# Side chain choices in a minibinder against a bacterial ABM domain-containing protein

Our target is a bacterial ABM domain-containing protein.

Target sequence: MAIKVIVELKAEPGRRDELAKVLHELLDDLGPVLQQRGSLGSTVYEVVDDPDTLVEIADWESAAARDAVMSDPAAAEAMARVFELLAGPFRATVVQEA

Starting binder sequence: SLITYIFMKAAVEVVVRKAREAVEESRRGSPTLTPEELKEKRERLARILRVLREQMLALGIDDPDLYRRIAEAIEALEA

Backbone model:
């Protein structure tokens, strides 16, 4: 069953643009591999009234496909770059159509 | 959940490995980085480890060895 994953990422003050750039670069670099593993794409949004926060909404063919990618050491290494720019833990909410 | 735990463990292991390498670079000298750049690298790695620790706490991960490895890596980076 297709899912969306809504990820809220709070950047260190003044670094939201840098975080967005890193996220876009990672999504571009990993896009073909993610597509082969069940990603249907991702879009990164700025939170209009919160200058430190980005929201990424990722579409996946299934929860199992996402879980398999999230267990890959290459994905963990890519995420280390993101963690450098975060002010604290990201939050992820998995949703499906009602 | 188990999948989230596996992901966090892998991310921590990657950053702990980078921390060990950065400490060794500082000890032996680096052919590519100045002492100032090495110090900045170590500070950056320690900050990442603290964020990873906070993420693990938020996820409710109960793995004392993993928390210990993070603490030891931070201590080594800041020594």
């Amino acid at each position: 069953m297709a899912i969306k994953v809504i990820v809220e990422l709070k950047a260190e003050p003044g670094r939201r643009d840098e975080l967005a750039k890193v996220l876009h670069e990672l999504l571009d670099d990993l896009g073909p591999v993610l597509q082969q593993r069940g990603s249907l794409g991702s879009t990164v949004y700025e939170v209009v009234d919160d200058p430190d926060t980005l929201v990424e909404i990722a579409d996946w063919e299934s929860a199992a496909a996402r879980d398999a990618v999230m267990s890959d050491p290459a994905a963990a290494e890519a995420m280390a770059r993101v963690f450098e720019l975060l002010a604290g833990p990201f939050r992820a909410t998995v949703v499906q159509e009602a | 959940s188990l999948i989230t735990y596996i992901f966090m463990k892998a991310a921590v292991e990657v950053v702990v490995r980078k921390a060990r390498e950065a400490v060794e670079e500082s000890r032996r000298g680096s052919p590519t980085l100045t002492p100032e750049e090495l110090k900045e690298k170590r500070e950056r790695l320690a900050r990442i480890l603290r964020v990873l620790r906070e993420q693990m706490l938020a996820l409710g991960i109960d793995d004392p060895d993993l928390y210990r490895r993070i603490a030891e890596a931070i201590e080594a980076l800041e020594a």

Every structure here is a computed model, and every effect on binding is an estimate that no experiment has checked.

## Position 55 and the binder's first helix

We begin in the binder's second helix with Gln55 to Met, which scores below the starting design. Neither version can be placed on the target with confidence, so we have no contacts to explain the difference. The starting design remains our template, meaning the best design so far, on which the next replacement is made.

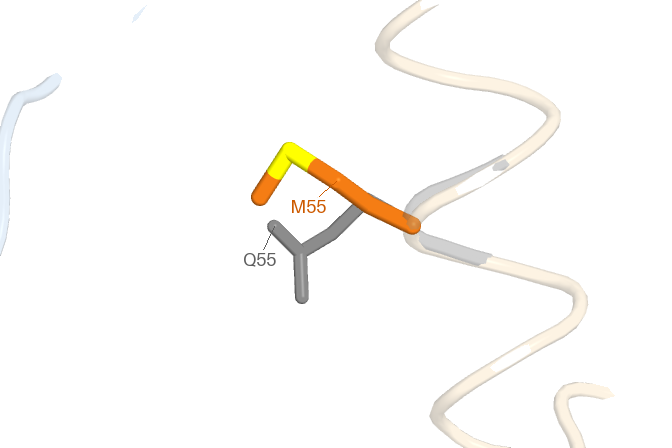
Gln55 to Met, with the old binder laid onto the new pose, shows the old side chain in gray and the new in orange, while target residues, otherwise blue, are too distant to be drawn. The close-ups each come from a single predicted structure, whose polar contacts are dashed; the description keeps to bonds found in a majority of the models.

Next comes Ile3 to Ala, near the start of the first helix, and the modelled interaction gets much stronger. The binder now has a well-defined position, with Ala3 resting against the target's Asp67. Alanine suits a helix better than isoleucine, which branches next to the backbone, and that may help this end settle. With no reliable earlier pose, this is only an inference. We carry Ala3 forward.

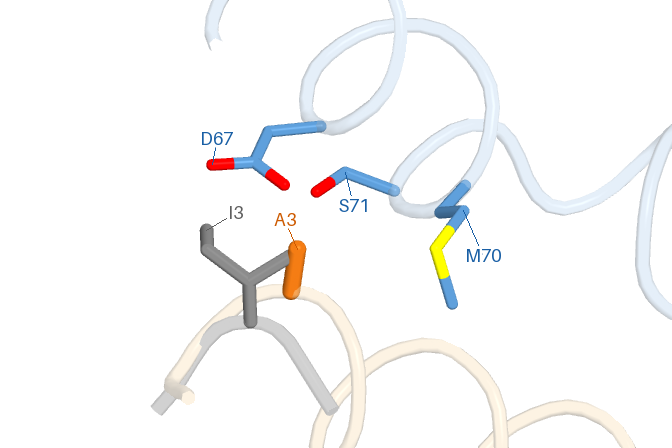
Ile3 to Ala is shown beside the target's Asp67, Met70 and Ser71.

Two turns along the same helix, Ala11 to Val outperforms the template in silico by a wide margin. Alanine only grazes the target's Ala76 and Phe83, whereas valine packs against both, and against Met79 and Ala80 too. Its extra methyl groups appear to fill a nonpolar space on the target helix.

The surroundings adjust as well. The binder's Val14 meets target Ala80, and its Val51 and Gln55 meet target Phe83. In exchange, binder Phe7 leaves Ala76 and Phe83, and binder Arg44 loses a salt bridge to target Glu84. Val11 joins the template.

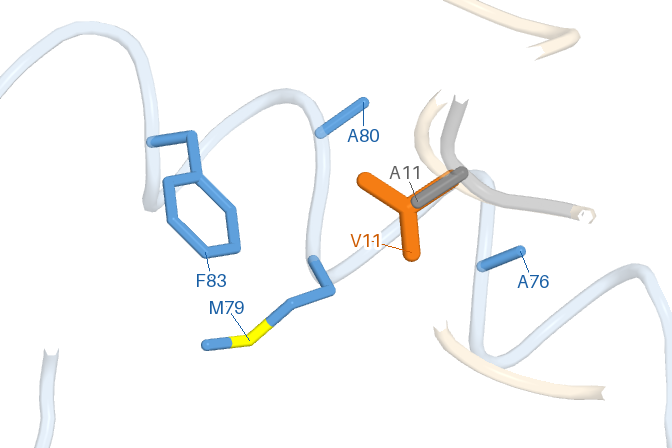
Ala11 to Val appears among the target's Ala76, Met79, Ala80 and Phe83.

Another turn along, Val15 to Leu scores about level with the template. Valine just brushes the target's Ala80, while the longer leucine lies against Ala80 and Phe83. The binder's Phe7 regains target Ala76, but its Val11 loses Ala80. The packing seems to be redistributed with no net benefit, and we keep Val15.

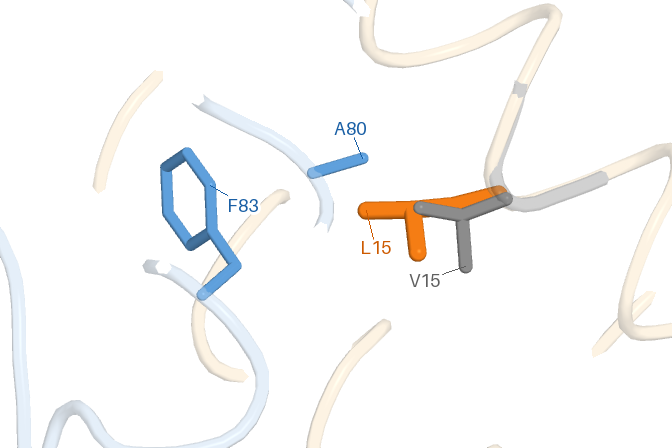
Val15 to Leu is drawn with the target's Ala80 and Phe83.

## The target's loops and Phe83

Over on the second helix, Arg47 to Lys makes the modelled interaction weaker. Lysine keeps arginine's salt bridge to the target's Glu12 and its hydrogen bonds to the backbone of Glu84 and Leu86. It also avoids the like charge of target Arg15, and binder Arg44 pairs with Glu84 again.

The cost may lie on the first helix, where Val11 loses the target's Met79 and Ala80, and Val14 loses Ala80. A replacement that preserves charge can still alter packing some distance away. Arg47 stays.

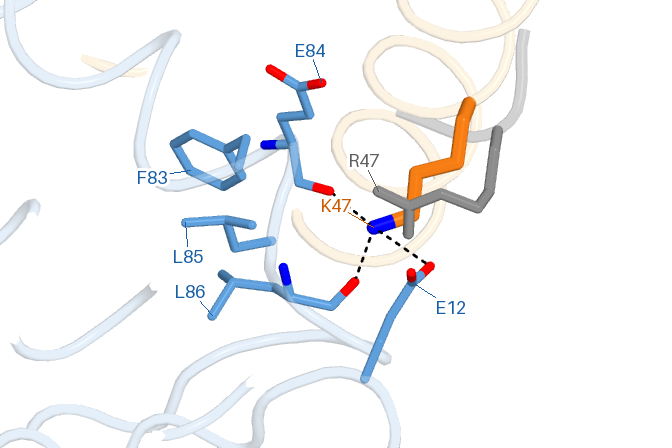
Arg47 to Lys is shown with the target's Glu12 and the stretch from Phe83 to Leu86.

The next step is Gln55 to Asn, and it scores far below the template. Glutamine lies against the target's Phe83, Pro89 and Phe90 and makes a hydrogen bond to the backbone of Phe90. Asparagine, one methylene shorter, retains all of this except the contact with Phe83, while binder Phe7 picks up target Ala76. We can infer that an amide alone is insufficient here, and that glutamine's reach matters too. The template is unchanged.

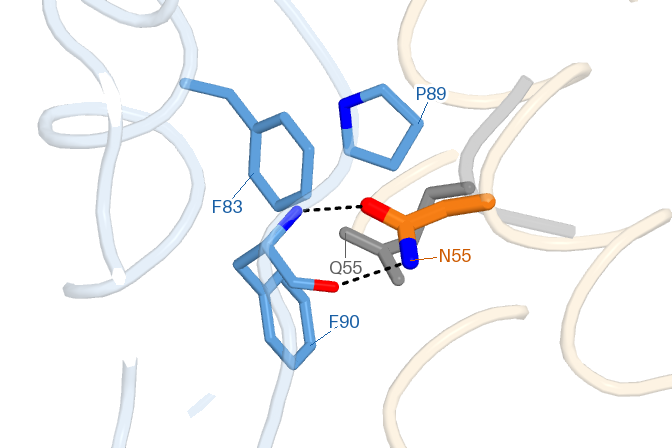
Gln55 to Asn sits beside the target's Phe83, Pro89 and Phe90.

With Met8 to Tyr, in the first helix, the modelled interaction gets much weaker. Methionine packs against the target's Phe83, but tyrosine only skims Phe83 and Phe90. The binder's Gln55 also loses Phe83, and its Val11 comes away from target Met79 and Ala80. In this template, a rigid ring seems harder to accommodate than a flexible chain, and we retain Met8.

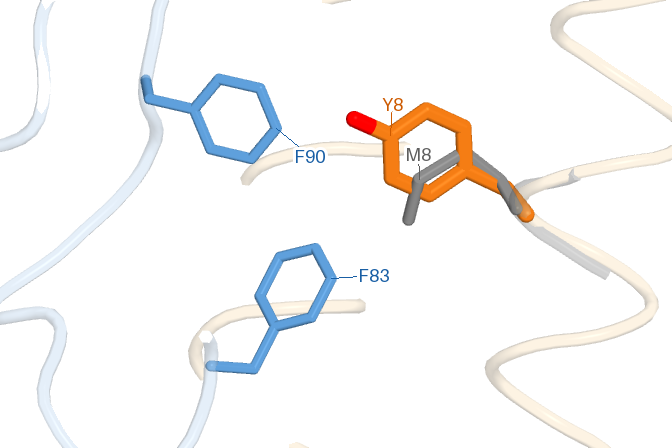
Met8 to Tyr is drawn with the target's Phe83 and Phe90.

In the second helix, Val51 to Tyr heavily underperforms the template in silico. Valine sits against the target's Phe83 and Gly88, and with tyrosine the binder no longer has a dependable placement. Glycine has no side chain, so position 51 lies close to the loop's backbone, plausibly leaving too little room for a large ring. We stay with valine.

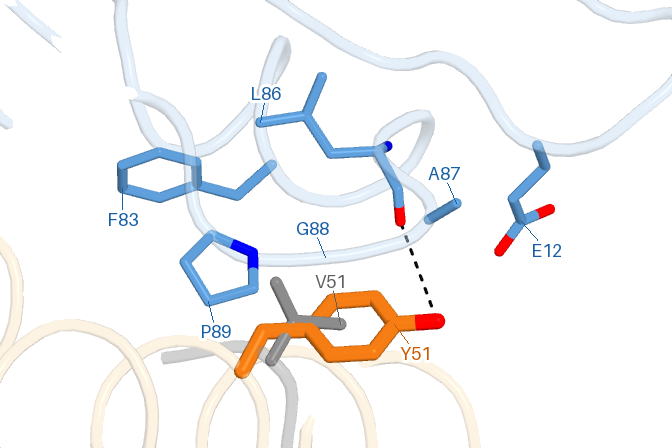
Val51 to Tyr is shown with the target's Glu12, Phe83 and the loop from Leu86 to Pro89.

Now take Gln55 to Leu, which scores far below the template. Where glutamine engages the target's Phe83, Pro89 and Phe90, the leucine variant yields no trustworthy pose. Leucine is chemically compatible with those rings, but its side chain cannot hydrogen bond to the Phe90 backbone. Taken with methionine and asparagine, this suggests that the position calls for both length and a polar tip. Gln55 remains.

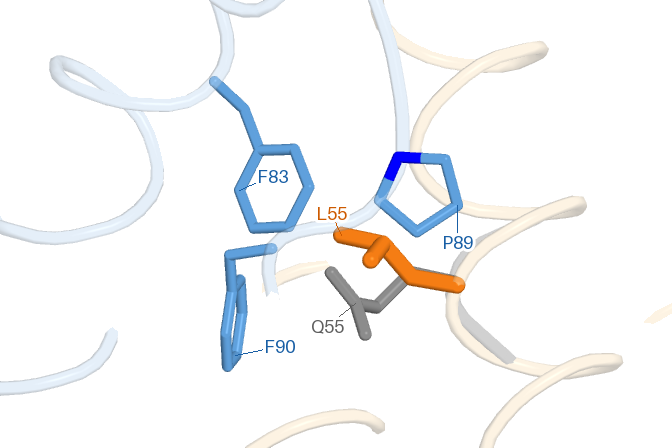
Gln55 to Leu, with the variant laid onto the earlier design's pose, appears near the target's Phe83, Pro89 and Phe90.

## The patch around the target's Met70 and Met79

Back on the first helix, Phe7 to Tyr leaves the modelled interaction much weaker. Both rings pack against the target's Met70, Ala75 and Met79, and the only visible loss is between binder Val14 and target Ala80. The contacts hardly explain so large a drop. One possibility is that the added hydroxyl gives up water without finding a partner in these nonpolar surroundings. We keep phenylalanine.

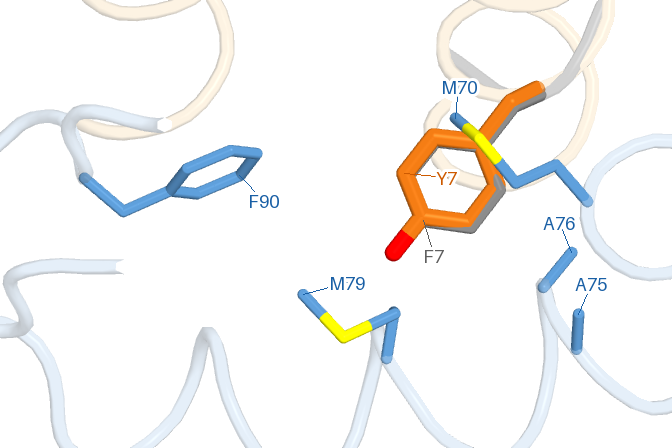
Phe7 to Tyr is shown among the target's Met70, Ala75, Ala76, Met79 and Phe90.

At the same position, Phe7 to Trp underperforms the template in silico. The larger ring holds on to the target's Met70 and Met79, leaves Ala75, and reaches Phe83 and Phe90. Binder Arg44 gains its salt bridge to target Glu84, but binder Val11 loses Met79 and Ala80, and binder Val14 loses Ala80. Tryptophan may be making its new contacts at the expense of its neighbours. Phe7 stays in place.

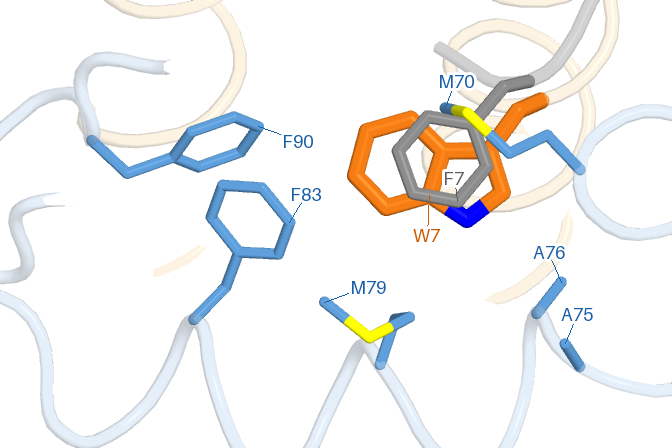
Phe7 to Trp is drawn with the target's Met70, Ala75, Ala76, Met79, Phe83 and Phe90.

## The target's Glu84 and the edges of the interface

Our next replacement is Ile48 to Ala, in the second helix, and the modelled interaction gets stronger. Alanine still touches the target's Phe83 and Glu84, just as isoleucine does. Around it, the binder's Lys18 and Arg44 form salt bridges with Glu84, and its Val15 settles against target Ala80, although its Arg47 loses the hydrogen bond to the Glu84 backbone. A reasonable reading is that less bulk lets the neighbouring side chains approach the target. Ala48 becomes part of the template.

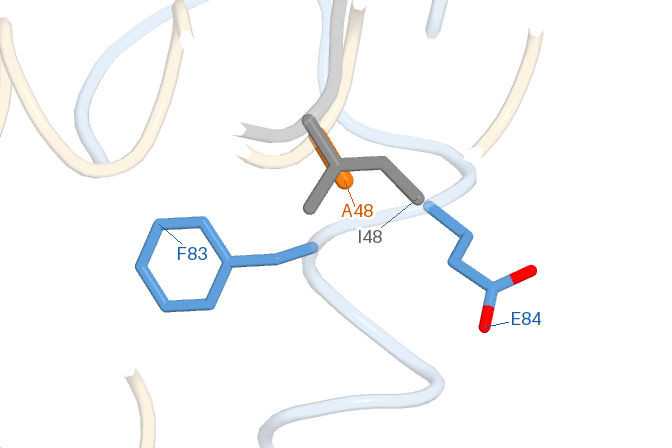
Ile48 to Ala appears next to the target's Phe83 and Glu84.

Near the end of that helix, Ala58 to Gln makes no appreciable difference in silico. Alanine has no consistent contact with the target, while glutamine reaches the target's Pro89. The added contact is peripheral, which may be why it counts for little, and we keep Ala58.

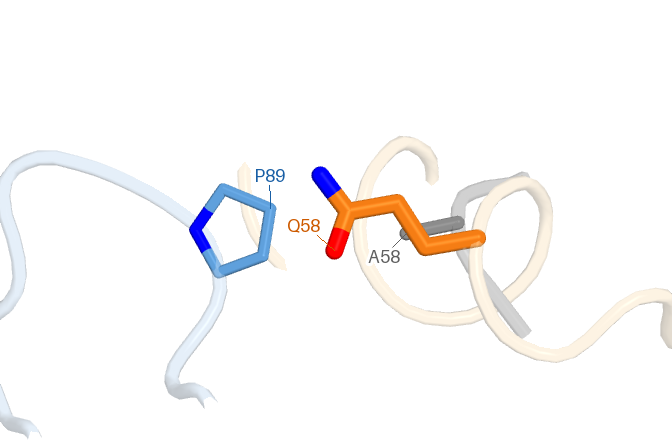
Ala58 to Gln is shown with the target's Pro89.

Early in the first helix, Thr4 to Ile scores on a par with the template. Threonine makes only glancing contact with the target's Met70, and isoleucine packs against it. Pairing nonpolar side chains is sensible chemistry, but it brings no predicted advantage here. Thr4 is retained.

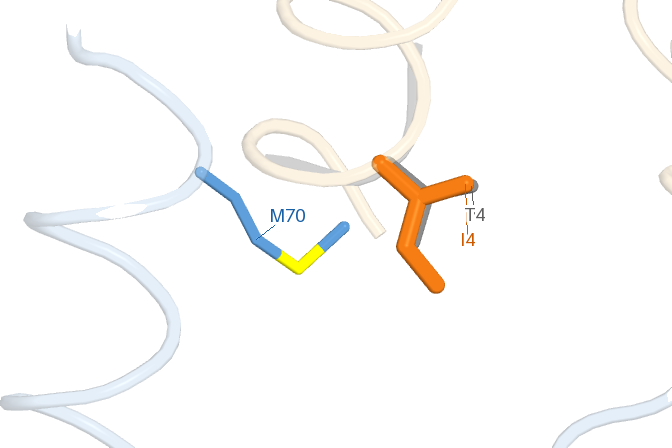
Thr4 to Ile is drawn beside the target's Met70.

We return to the second helix with Ala48 to Leu, and the variant scores far below the template. Leucine, like alanine, touches the target's Phe83 and Glu84. Binder Phe7 gains Phe83 and binder Ala58 gains target Pro89, yet the binder's Val11 loses target Met79 and Ala80, and its Val14 loses Ala80.

Alanine has now outperformed both isoleucine and leucine in silico while touching the same residues. That supports the idea that bulk here disturbs how the rest of the binder sits. We keep Ala48.

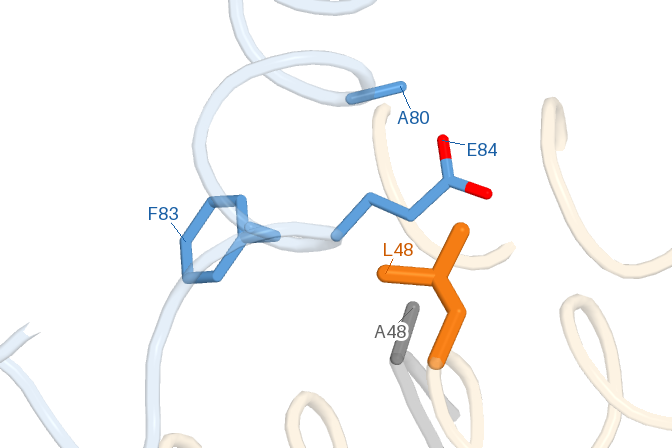
Ala48 to Leu is shown against the target's Phe83 and Glu84.

At the start of the first helix, Ala3 to Arg leaves the modelled interaction essentially unchanged. Either residue rests against the target's Asp67, and despite the opposite charges, arginine shows no salt bridge. Since this long side chain is tolerated, the earlier difficulty with isoleucine is more plausibly about branching or helix preference than size. Ala3 stays.

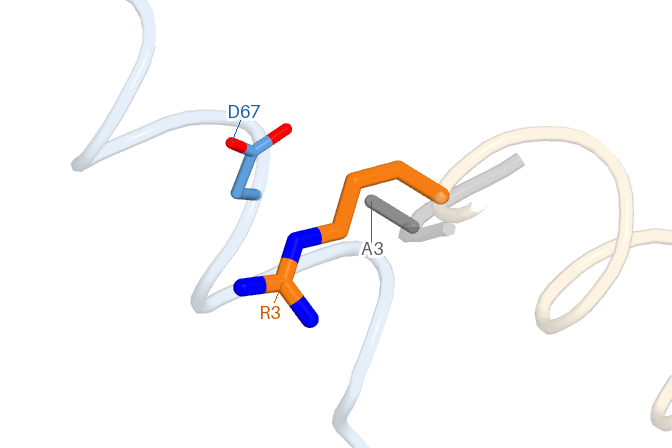
Ala3 to Arg appears with the target's Asp67.

## Around the target's Glu12, Phe83 and Gly88

In the second helix, Arg47 to Trp underperforms the template in silico by a large margin. The salt bridge to the target's Glu12 disappears, tryptophan finds no lasting partner, and the binder shifts. Its Phe7 and Val14 now meet target Phe83, and its Arg17 pairs with target Glu84, while its Val11 loses target Ala76, Met79 and Ala80. Given that lysine also falls short, both the charge and the shape of arginine may help position the binder. We retain Arg47.

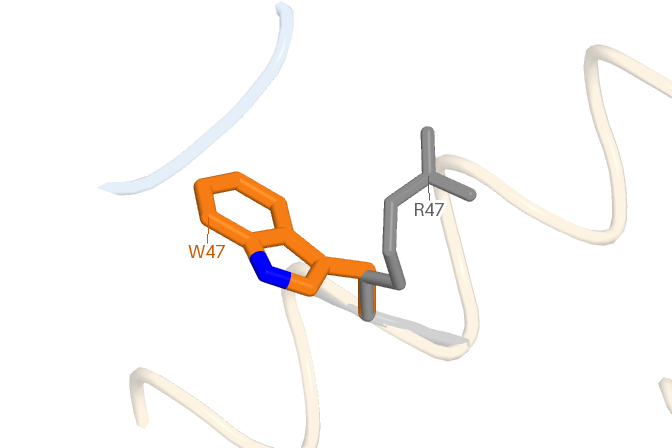
Arg47 to Trp is shown with the old binder laid onto the new pose and no target residue near enough to be drawn.

One turn along, Val51 to Ile scores about the same as the template. Valine at this stage touches the target's Phe83, Leu86 and Gly88, and isoleucine adds Ala87 and Pro89. There seems to be room for an extra carbon, in contrast to the tyrosine ring we saw earlier, but no predicted reward for adding it. Val51 remains.

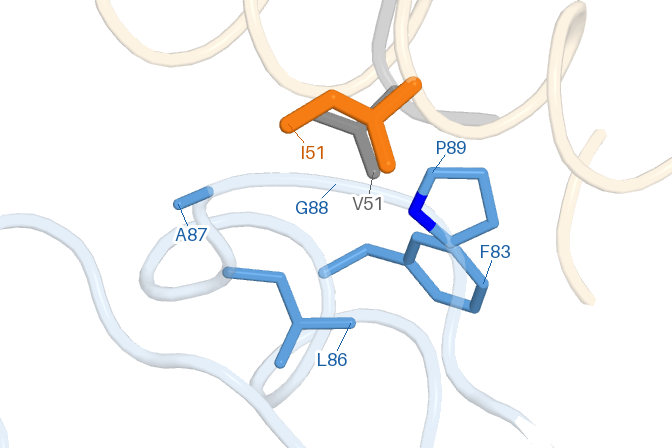
Val51 to Ile is drawn with the target's Phe83, Leu86, Ala87, Gly88 and Pro89.

In the first helix, we see Met8 to Tyr again, and this time it roughly matches the template in silico. Methionine now only brushes the target's Phe83, whereas tyrosine packs against it. Binder Phe7 gains target Ala76, and binder Leu45 gains target Glu84.

Recall that the same replacement scores far below the earlier template, which differs only in having Ile48. Perhaps the smaller Ala48 leaves space around Phe83 for the ring. With no clear gain, we keep Met8.

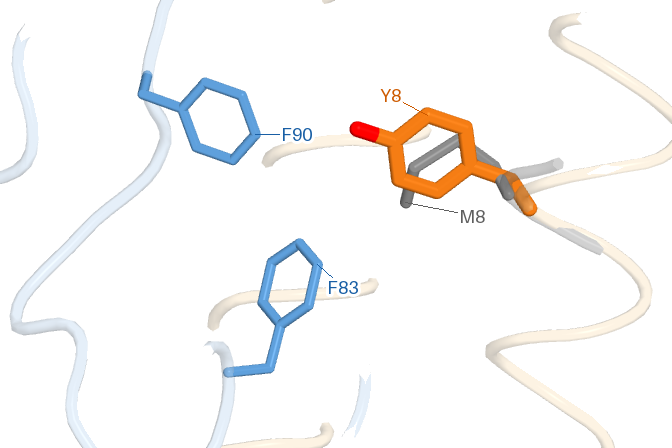
Met8 to Tyr is shown beside the target's Phe83 and Phe90.

## The whole interface

The best design in the series combines Ile3 to Ala, Ala11 to Val and Ile48 to Ala. It scores far above the starting design, and its interface is predicted with confidence.

Final binder sequence: SLATYIFMKAVVEVVVRKAREAVEESRRGSPTLTPEELKEKRERLARALRVLREQMLALGIDDPDLYRRIAEAIEALEA

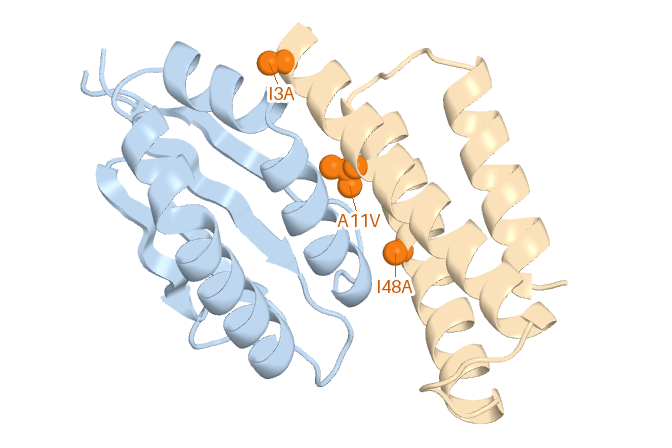
The whole final complex has the target in pale blue and the binder in pale orange, with the side chains that differ from the start as orange spheres.

So what does this target want from a binder? The predictions favor a closely fitted nonpolar face built from two helices. On the binder's first helix, that means phenylalanine at 7 against the target's Met70, Ala75 and Met79, and valine at 11 against its Ala76, Met79, Ala80 and Phe83, supported by the binder's Val14 and Val15. On the second, it means alanine at 48, valine or isoleucine at 51, and glutamine at 55 to reach both target Phe83 and the backbone of target Phe90. The binder's Leu52 and Glu54 add packing, though neither is varied here.

Around that face, the models favor positive side chains opposite the target's glutamates. The best supported is arginine at 47, facing Glu12. The binder's Arg17 also pairs with Glu77, and its Lys18 and Arg44 with Glu84, but no step tests these individually. Positions 4 and 58 each tolerate the replacement tried, and position 3 accepts alanine or arginine.

The predictions argue against isoleucine at 3, tyrosine or tryptophan at 7, bulk at 48, a large ring at 51, and giving up Arg47 or Gln55. Tyrosine at 8 is tolerated alongside Ala48 but not Ile48. Several lower-scoring variants gain contacts while pulling binder Val11 away from the target's Met79 and Ala80, so the predictions favor side chains that leave that packing intact.